Researcher: The target is 2-dehydro-3-deoxyphosphogluconate aldolase/4-hydroxy-2-oxoglutarate aldolase, with this sequence: MSETTQQIIERVGLIPVLRAKSVAQGRAVVDAMIAGGVTIVEVTMTVPGAIDLLKELRNEYSPKDLLLGSGTVTTGDQAQATIDAGAEFVVSPSLHPEVIHKTKSNKKISCPGALTPTEAITAWNAGADYVKIFPCSAVGGASYLKSLLAPFPQLKIIPTGGVTLQTAEGFIKAGARALGVGSDLVNLAAIDSGHPETITETARAYLKVIADARKS

The starting minibinder is: GEEEVIAMVKKMNPGQLMAYFFYVIGLTAASKPGSEENKMLYMIAFHTFEYMDRVMEQNQKEERQ

In silico complex, binder last:
Amino acid sequence: MSETTQQIIERVGLIPVLRAKSVAQGRAVVDAMIAGGVTIVEVTMTVPGAIDLLKELRNEYSPKDLLLGSGTVTTGDQAQATIDAGAEFVVSPSLHPEVIHKTKSNKKISCPGALTPTEAITAWNAGADYVKIFPCSAVGGASYLKSLLAPFPQLKIIPTGGVTLQTAEGFIKAGARALGVGSDLVNLAAIDSGHPETITETARAYLKVIADARKS
Amino acid sequence: GEEEVIAMVKKMNPGQLMAYFFYVIGLTAASKPGSEENKMLYMIAFHTFEYMDRVMEQNQKEERQ
């Protein structure tokens, strides 16, 4: 009996947002995160060779060992290409109905970006499984999530932008279903300096903070 | 080139970074997939996002001190 994509996202709660200058650098970051217990990765279209990176990861890992998603997806054709390459969820930085429709027609998880209440509820009503609130720290972080969820408690939110180890607990307690984490975890400098263990340790810390926040 | 993009984004404040990132994403969505323009726009988006992310993280750490 395998978990669904949505069940994995809810159980794990951590979605690293992968940016990298090459497939090789991207693989090095992913390997370091997996060593720390990470089982979900969002590969952004800003990675040169992002489709090849998705294919490589899917060939090496089944979805239960590493759940793959795509990010920075802005067109239906792009959504389709990343799904064909192995993405089980599709993330946009903004609201793109074409991407939502394409993703749902392929029976995958849709995570459109939004910032304002109107955008968030529009995304939800269009079929989103999660609403990525991005860039969340620019509008108040965890406090903003509480304010947004008060009139719209049905929203399932993934805050992204400015999430750190120090703010992670606050986001979870504010009702976040998972956290989108960028450079605080996806540390390209650590790879470039030959210190992937920094990423591994940070990944472990994020997973622990999320698990602890959910218990209290 | 890439170095010029990095230098440019580092001169921007958080509001400018956010506006520029979404502007570049809009241009990327309108460009032909796989074209040289498309690749250049993604490179610009990458560095804008990377720097915006670091600025937001640093601001969060300073506010907590």

Modeller: Every structure and binding outcome here is a computational prediction, and none comes from an experiment.

Researcher: Does F22K, in the binder's second helix, strengthen its hold on the target?

Modeller: No, predicted binding gets weaker, so F22 stays. Its ring rests against the target's P93, S94 and F134, whereas the lysine variant cannot be placed reliably. A flexible, charged side chain probably suits that largely nonpolar patch poorly.

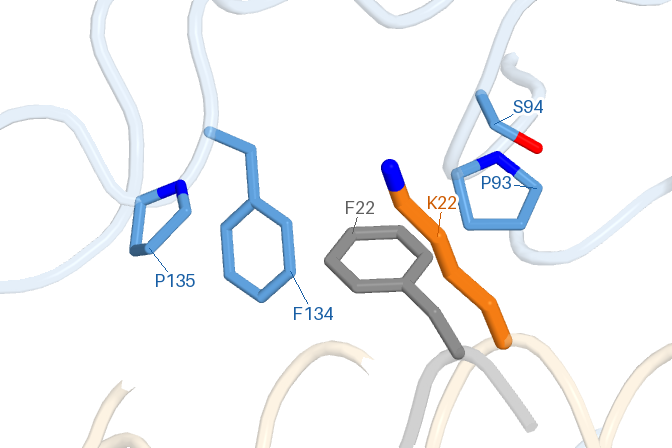
F22K beside target P93, S94, F134 and P135, with the old side chain gray, the new one orange and target residues blue. Only one of the repeated predictions is pictured each time, with dashes for its possible hydrogen bonds; the text goes by what most predictions agree on, which may be fewer bonds.

Researcher: What's the effect of E57I, in the third helix?

Modeller: Positive, by prediction, and this becomes the working design. The glutamate hydrogen-bonds to target S183 and the backbone of D184, but also brings its negative charge close to that of D184. Isoleucine lies against target G162, T164 and D184, while binder D53 gains a hydrogen bond to the G162 backbone and binder Q60 gains one to target S137. Relief of the repulsion may outweigh the lost bonds.

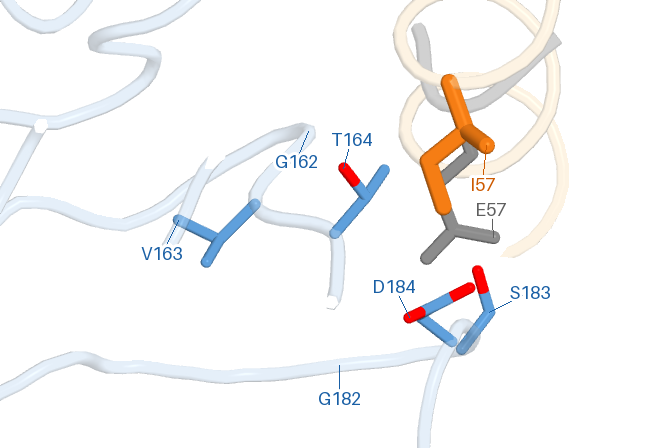
E57I with target G162, T164, S183 and D184.

Researcher: Does the I25V variant, in the second helix, enhance binding?

Modeller: No, it sharply reduces modelled binding and is set aside. Isoleucine contacts target P93, and with valine no dependable bound arrangement emerges. Valine is only one carbon smaller, and that contact alone doesn't explain so large a loss in this design.

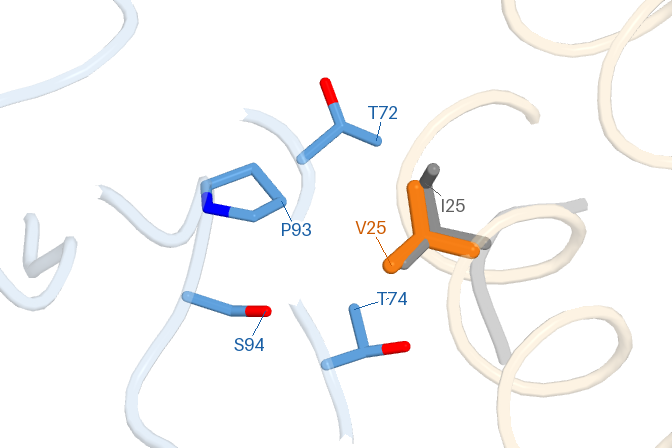
I25V with target T72, T74, P93 and S94.

Researcher: Is F49E, in the third helix, expected to enhance or reduce affinity?

Modeller: It is expected to enhance it greatly, and it joins the working design. Phenylalanine sits against the target's R19 and F134. Glutamate preserves those contacts and adds a salt bridge to R19, which binder E50 and D53 already pair with in the starting design. The likely lesson is that a position beside an arginine can be better served by an opposite charge than by a large nonpolar ring.

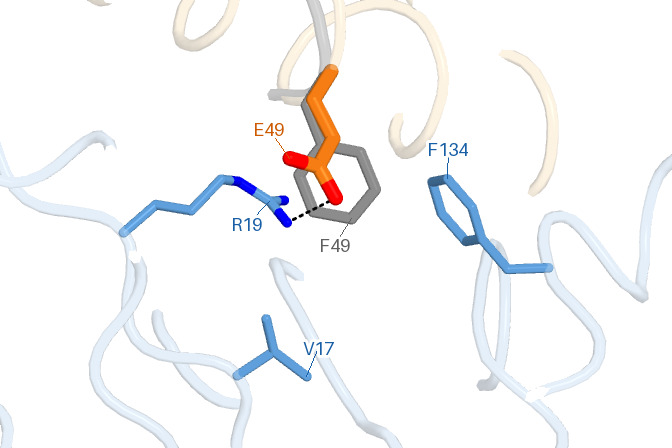
F49E with target V17, R19 and F134.

Researcher: Is F46E, about a turn away on the same helix, expected to increase affinity?

Modeller: No, a large decrease is expected, so F46 is retained. Its ring spreads across the target's R19, A20, K21, T46 and L188, and the glutamate variant has no trustworthy placement. Although arginine and lysine are nearby, this position seems to depend on broad packing. Both of those residues have long hydrocarbon stems on which a ring can lie.

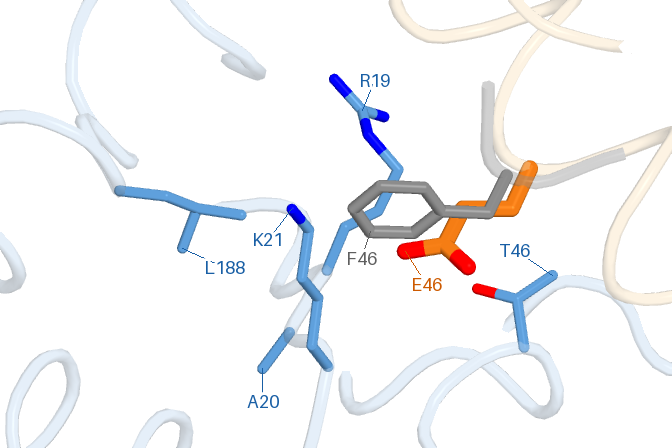
F46E with target R19, A20, K21, T46 and L188.

Researcher: Would A29Y in the second helix, together with Y42S and Q60Y in the third, disrupt binding?

Modeller: Yes, predicted binding is severely disrupted, and none is kept. Beforehand, binder A29 only grazes target T74 and T75. Binder Y42 rests on target M45 and T46 and hydrogen-bonds to Q78, while binder Q60 hydrogen-bonds to target S137 and the G162 backbone. The variant's position on the target is uncertain. Serine could give up useful packing, or either new tyrosine could crowd the interface, but their effects can't be separated.

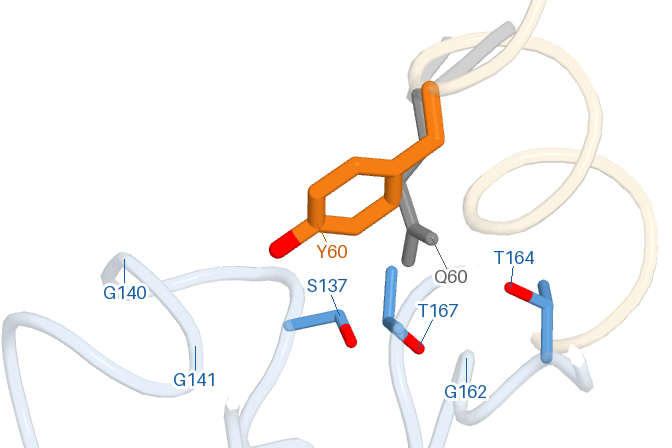
Q60Y with target S137, G162, T164 and T167.

Researcher: Does M18T, in the second helix, tighten the binder's hold?

Modeller: No, computed binding stays roughly where it was, and M18 remains. Both side chains touch target P135, although binder M52 loses contact with target F134 in the variant. The shorter threonine apparently covers the proline well enough.

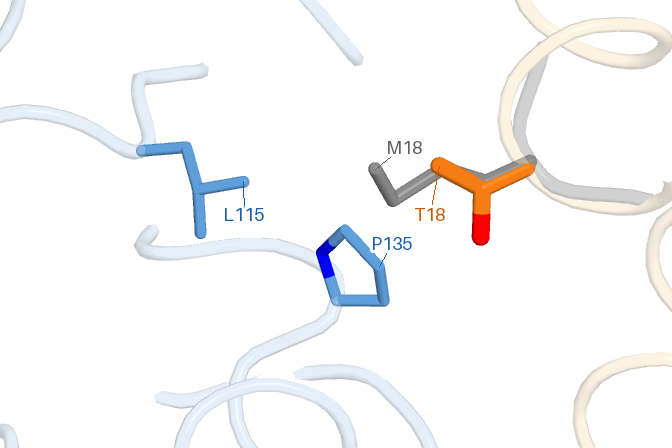
M18T with target L115 and P135.

Researcher: What does M56L in the third helix do to binding?

Modeller: Neutral is the prediction, so the working design keeps methionine. It stretches across the target's P135, S137, A138, G161 and G162, whereas leucine reaches only A138 and G162. The smaller footprint carries no clear cost, which suggests that some of methionine's contacts contribute little.

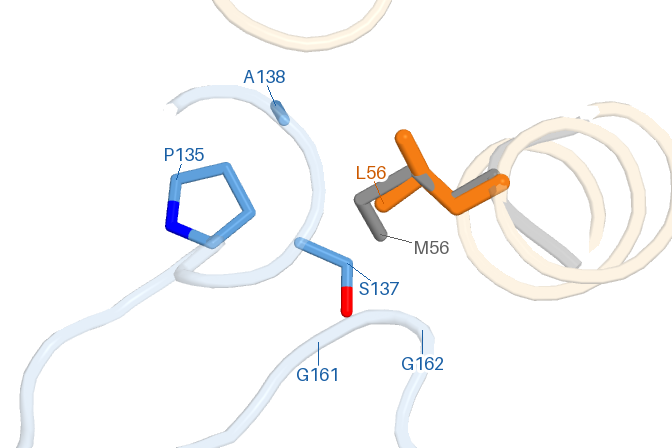
M56L with target P135, S137, A138, G161 and G162.

Researcher: Does the P14L variant, in the second helix, enhance binding?

Modeller: Yes, it enhances predicted binding and is carried forward. Proline makes no consistent contact with the target, while leucine meets target A138, as binder M18 now does too. Binder I57 loses touch with target G162, and binder Q60 loses its hydrogen bond to target S137. Added nonpolar packing around the alanine may more than compensate. Leucine also generally suits a helix better than proline does.

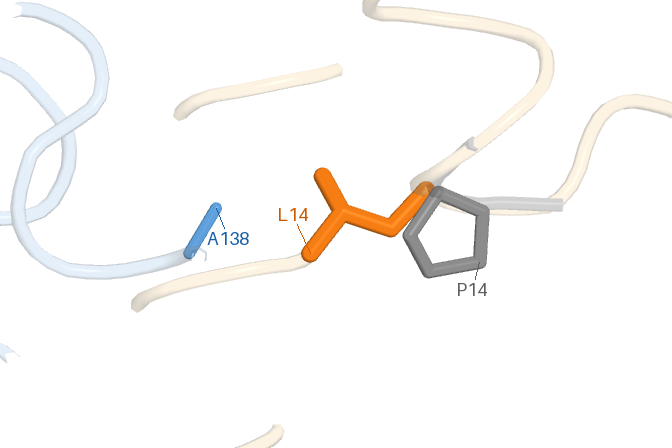
P14L with target A138.

Researcher: Is I25V combined with the third-helix changes A45L and Y51E expected to enhance or reduce affinity?

Modeller: It is expected to enhance it, and all three enter the working design. Valine keeps isoleucine's contact with target P93. Binder A45 just brushes target T46, and leucine brushes T72 as well. Neither tyrosine nor glutamate at binder position 51 steadily touches the target. Elsewhere, binder Y42 gains contact with target T72, and binder F22 loses target P93.

These small shifts don't clearly explain the gain, and no single change can take the credit. I25V alone fares very badly in an earlier working design, so its effect appears to depend on the surrounding sequence.

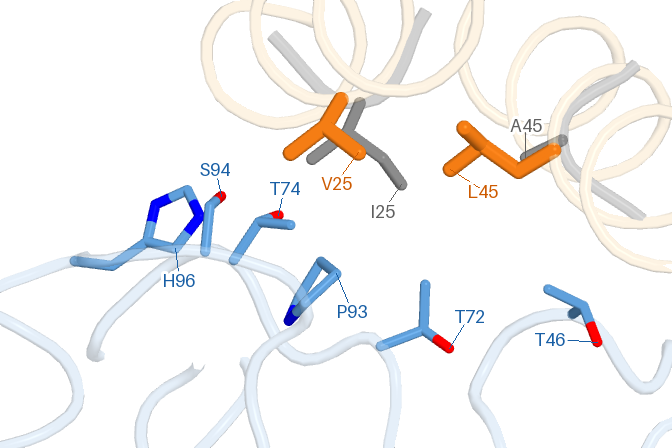
I25V and A45L with target T46, T72, T74, P93, S94 and H96.

Researcher: Is Y42L expected to increase affinity?

Modeller: No, essentially no difference is expected, and Y42 stays. Tyrosine lies against the target's M45, T46 and T72 and hydrogen-bonds to Q78. Leucine keeps only the M45 contact. That suggests the hydrogen bond is dispensable and a sizeable nonpolar group against the methionine is enough.

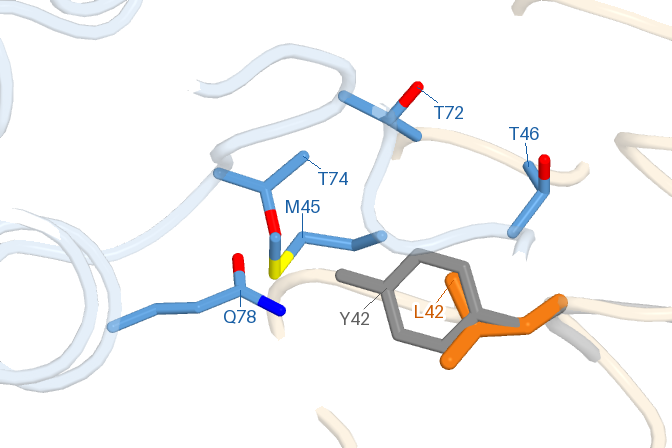
Y42L with target M45, T46, T72, T74 and Q78.

Researcher: Would F22Y disrupt binding?

Modeller: No, modelled binding looks undisturbed, though with no clear gain the change isn't adopted. Phenylalanine now contacts the target's S94, F134 and P135. Tyrosine stays against S94 and trades the other packing for a hydrogen bond to the F134 backbone. Binder Y42 also gains a hydrogen bond to target T74, while binder M18 loses target A138. Given the lysine result, the aromatic ring is plausibly what matters here.

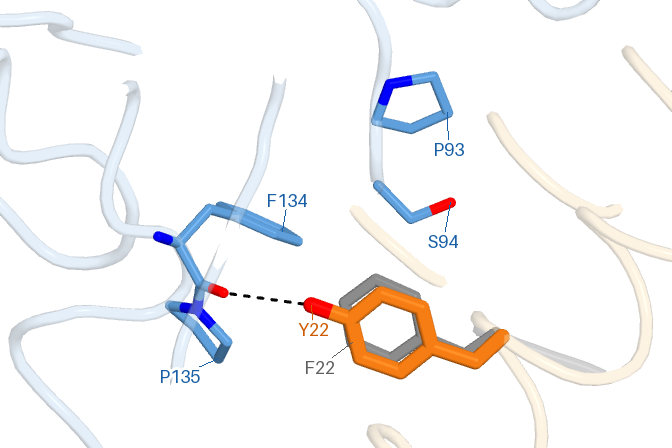
F22Y with target P93, S94, F134 and P135.

Researcher: Do V25K and A29N, with R64N near the end of the third helix, strengthen the hold?

Modeller: No, predicted binding gets much weaker, and the working design stands. Binder position 25 leaves target P93 for T72. Position 29 goes from skimming target T74, T75 and H96 to hydrogen-bonding with Q78, and position 64 shifts a faint contact from target Q166 to T167. Binder F21 also moves from P93 to T72, and binder L14 and M18 both lose target A138.

Binder F22 regains P93 and binder E49 gains a hydrogen bond to target T46, evidently without making up the difference. A lysine in a nonpolar spot may displace the second helix, but no variant isolates that change.

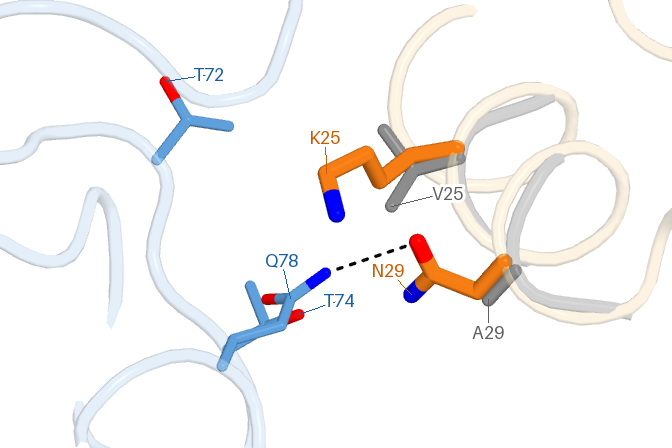
V25K and A29N with target T72, T74 and Q78, the old binder overlaid on the new pose.

Researcher: Is E49D expected to be affinity-enhancing or affinity-reducing?

Modeller: It is expected to be neither, so E49 remains. The shorter aspartate keeps the packing and salt bridge with target R19 but no longer reaches F134. Binder E2 gains a salt bridge to target K21, and binder M52 loses target P135. Since either acid serves, charge is probably the main advantage over the original phenylalanine.

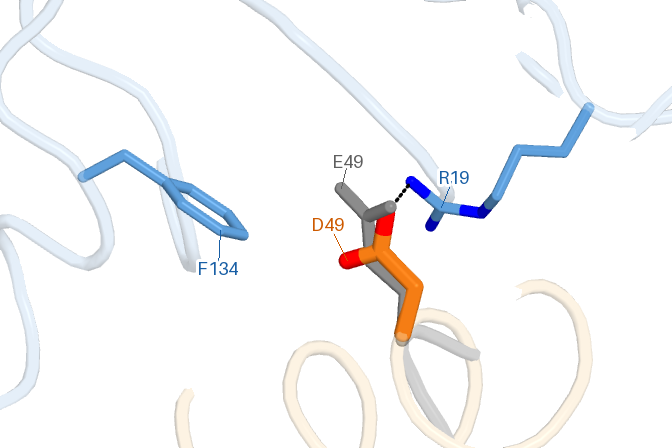
E49D with target R19 and F134.

Researcher: Is I57L expected to raise affinity?

Modeller: No, it is expected to stay about level, and I57 is kept. Both side chains rest on the target's T164 and D184. Leucine also reaches target G162, while binder D53 loses its hydrogen bond to that residue's backbone. Both avoid placing a negative charge beside D184, which seems to matter more than where the side chain branches.

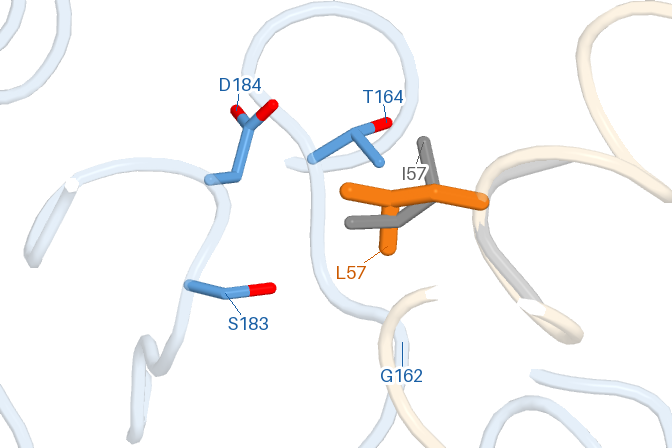
I57L with target G162, T164, S183 and D184.

Researcher: Which design ranks best overall?

Modeller: The one carrying P14L, I25V, A45L, F49E, Y51E and E57I. Its predicted binding is far better than the starting design's, and its interface is modelled with confidence. Its sequence is: GEEEVIAMVKKMNLGQLMAYFFYVVGLTAASKPGSEENKMLYMILFHTEEEMDRVMIQNQKEERQ

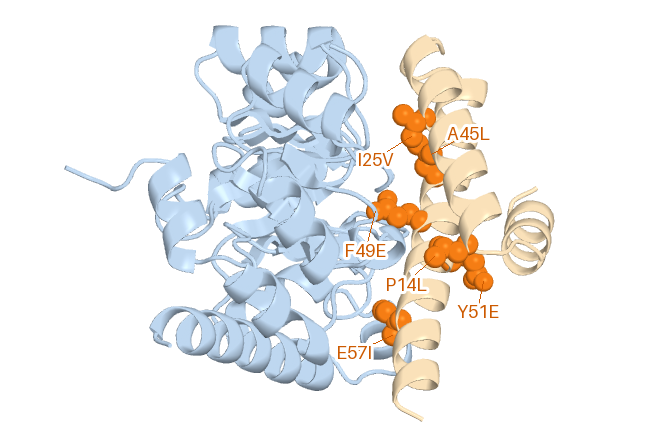
The whole final complex, with the target pale blue, the binder pale orange and side chains that differ from the start as orange spheres.

Researcher: What does this target want from a binder?

Modeller: The predictions favor nonpolar packing from the binder's second helix over the target's P93, F134, P135 and A138. That means leucine at 14, methionine or threonine at 18, and an aromatic ring at 22, alongside binder F21, which is never varied. Position 25 suits isoleucine or, depending on the rest of the sequence, valine.

On the third helix, they favor an acid at 49, which joins binder E50 and D53 around target R19, and the broad ring of phenylalanine at 46. There is latitude for tyrosine or leucine at 42, methionine or leucine at 56, and isoleucine or leucine at 57. Binder M52 adds packing on target F134 and P135, while binder D53 and Q60 supply hydrogen bonds around target G162, T164 and S183.

The predictions argue against an acid beside target D184, lysine at binder position 22 and glutamate at 46. The combinations containing Y42S or V25K also fare badly, though the blame is unresolved. Charge appears to help where it meets an opposite charge without sacrificing the packing around it.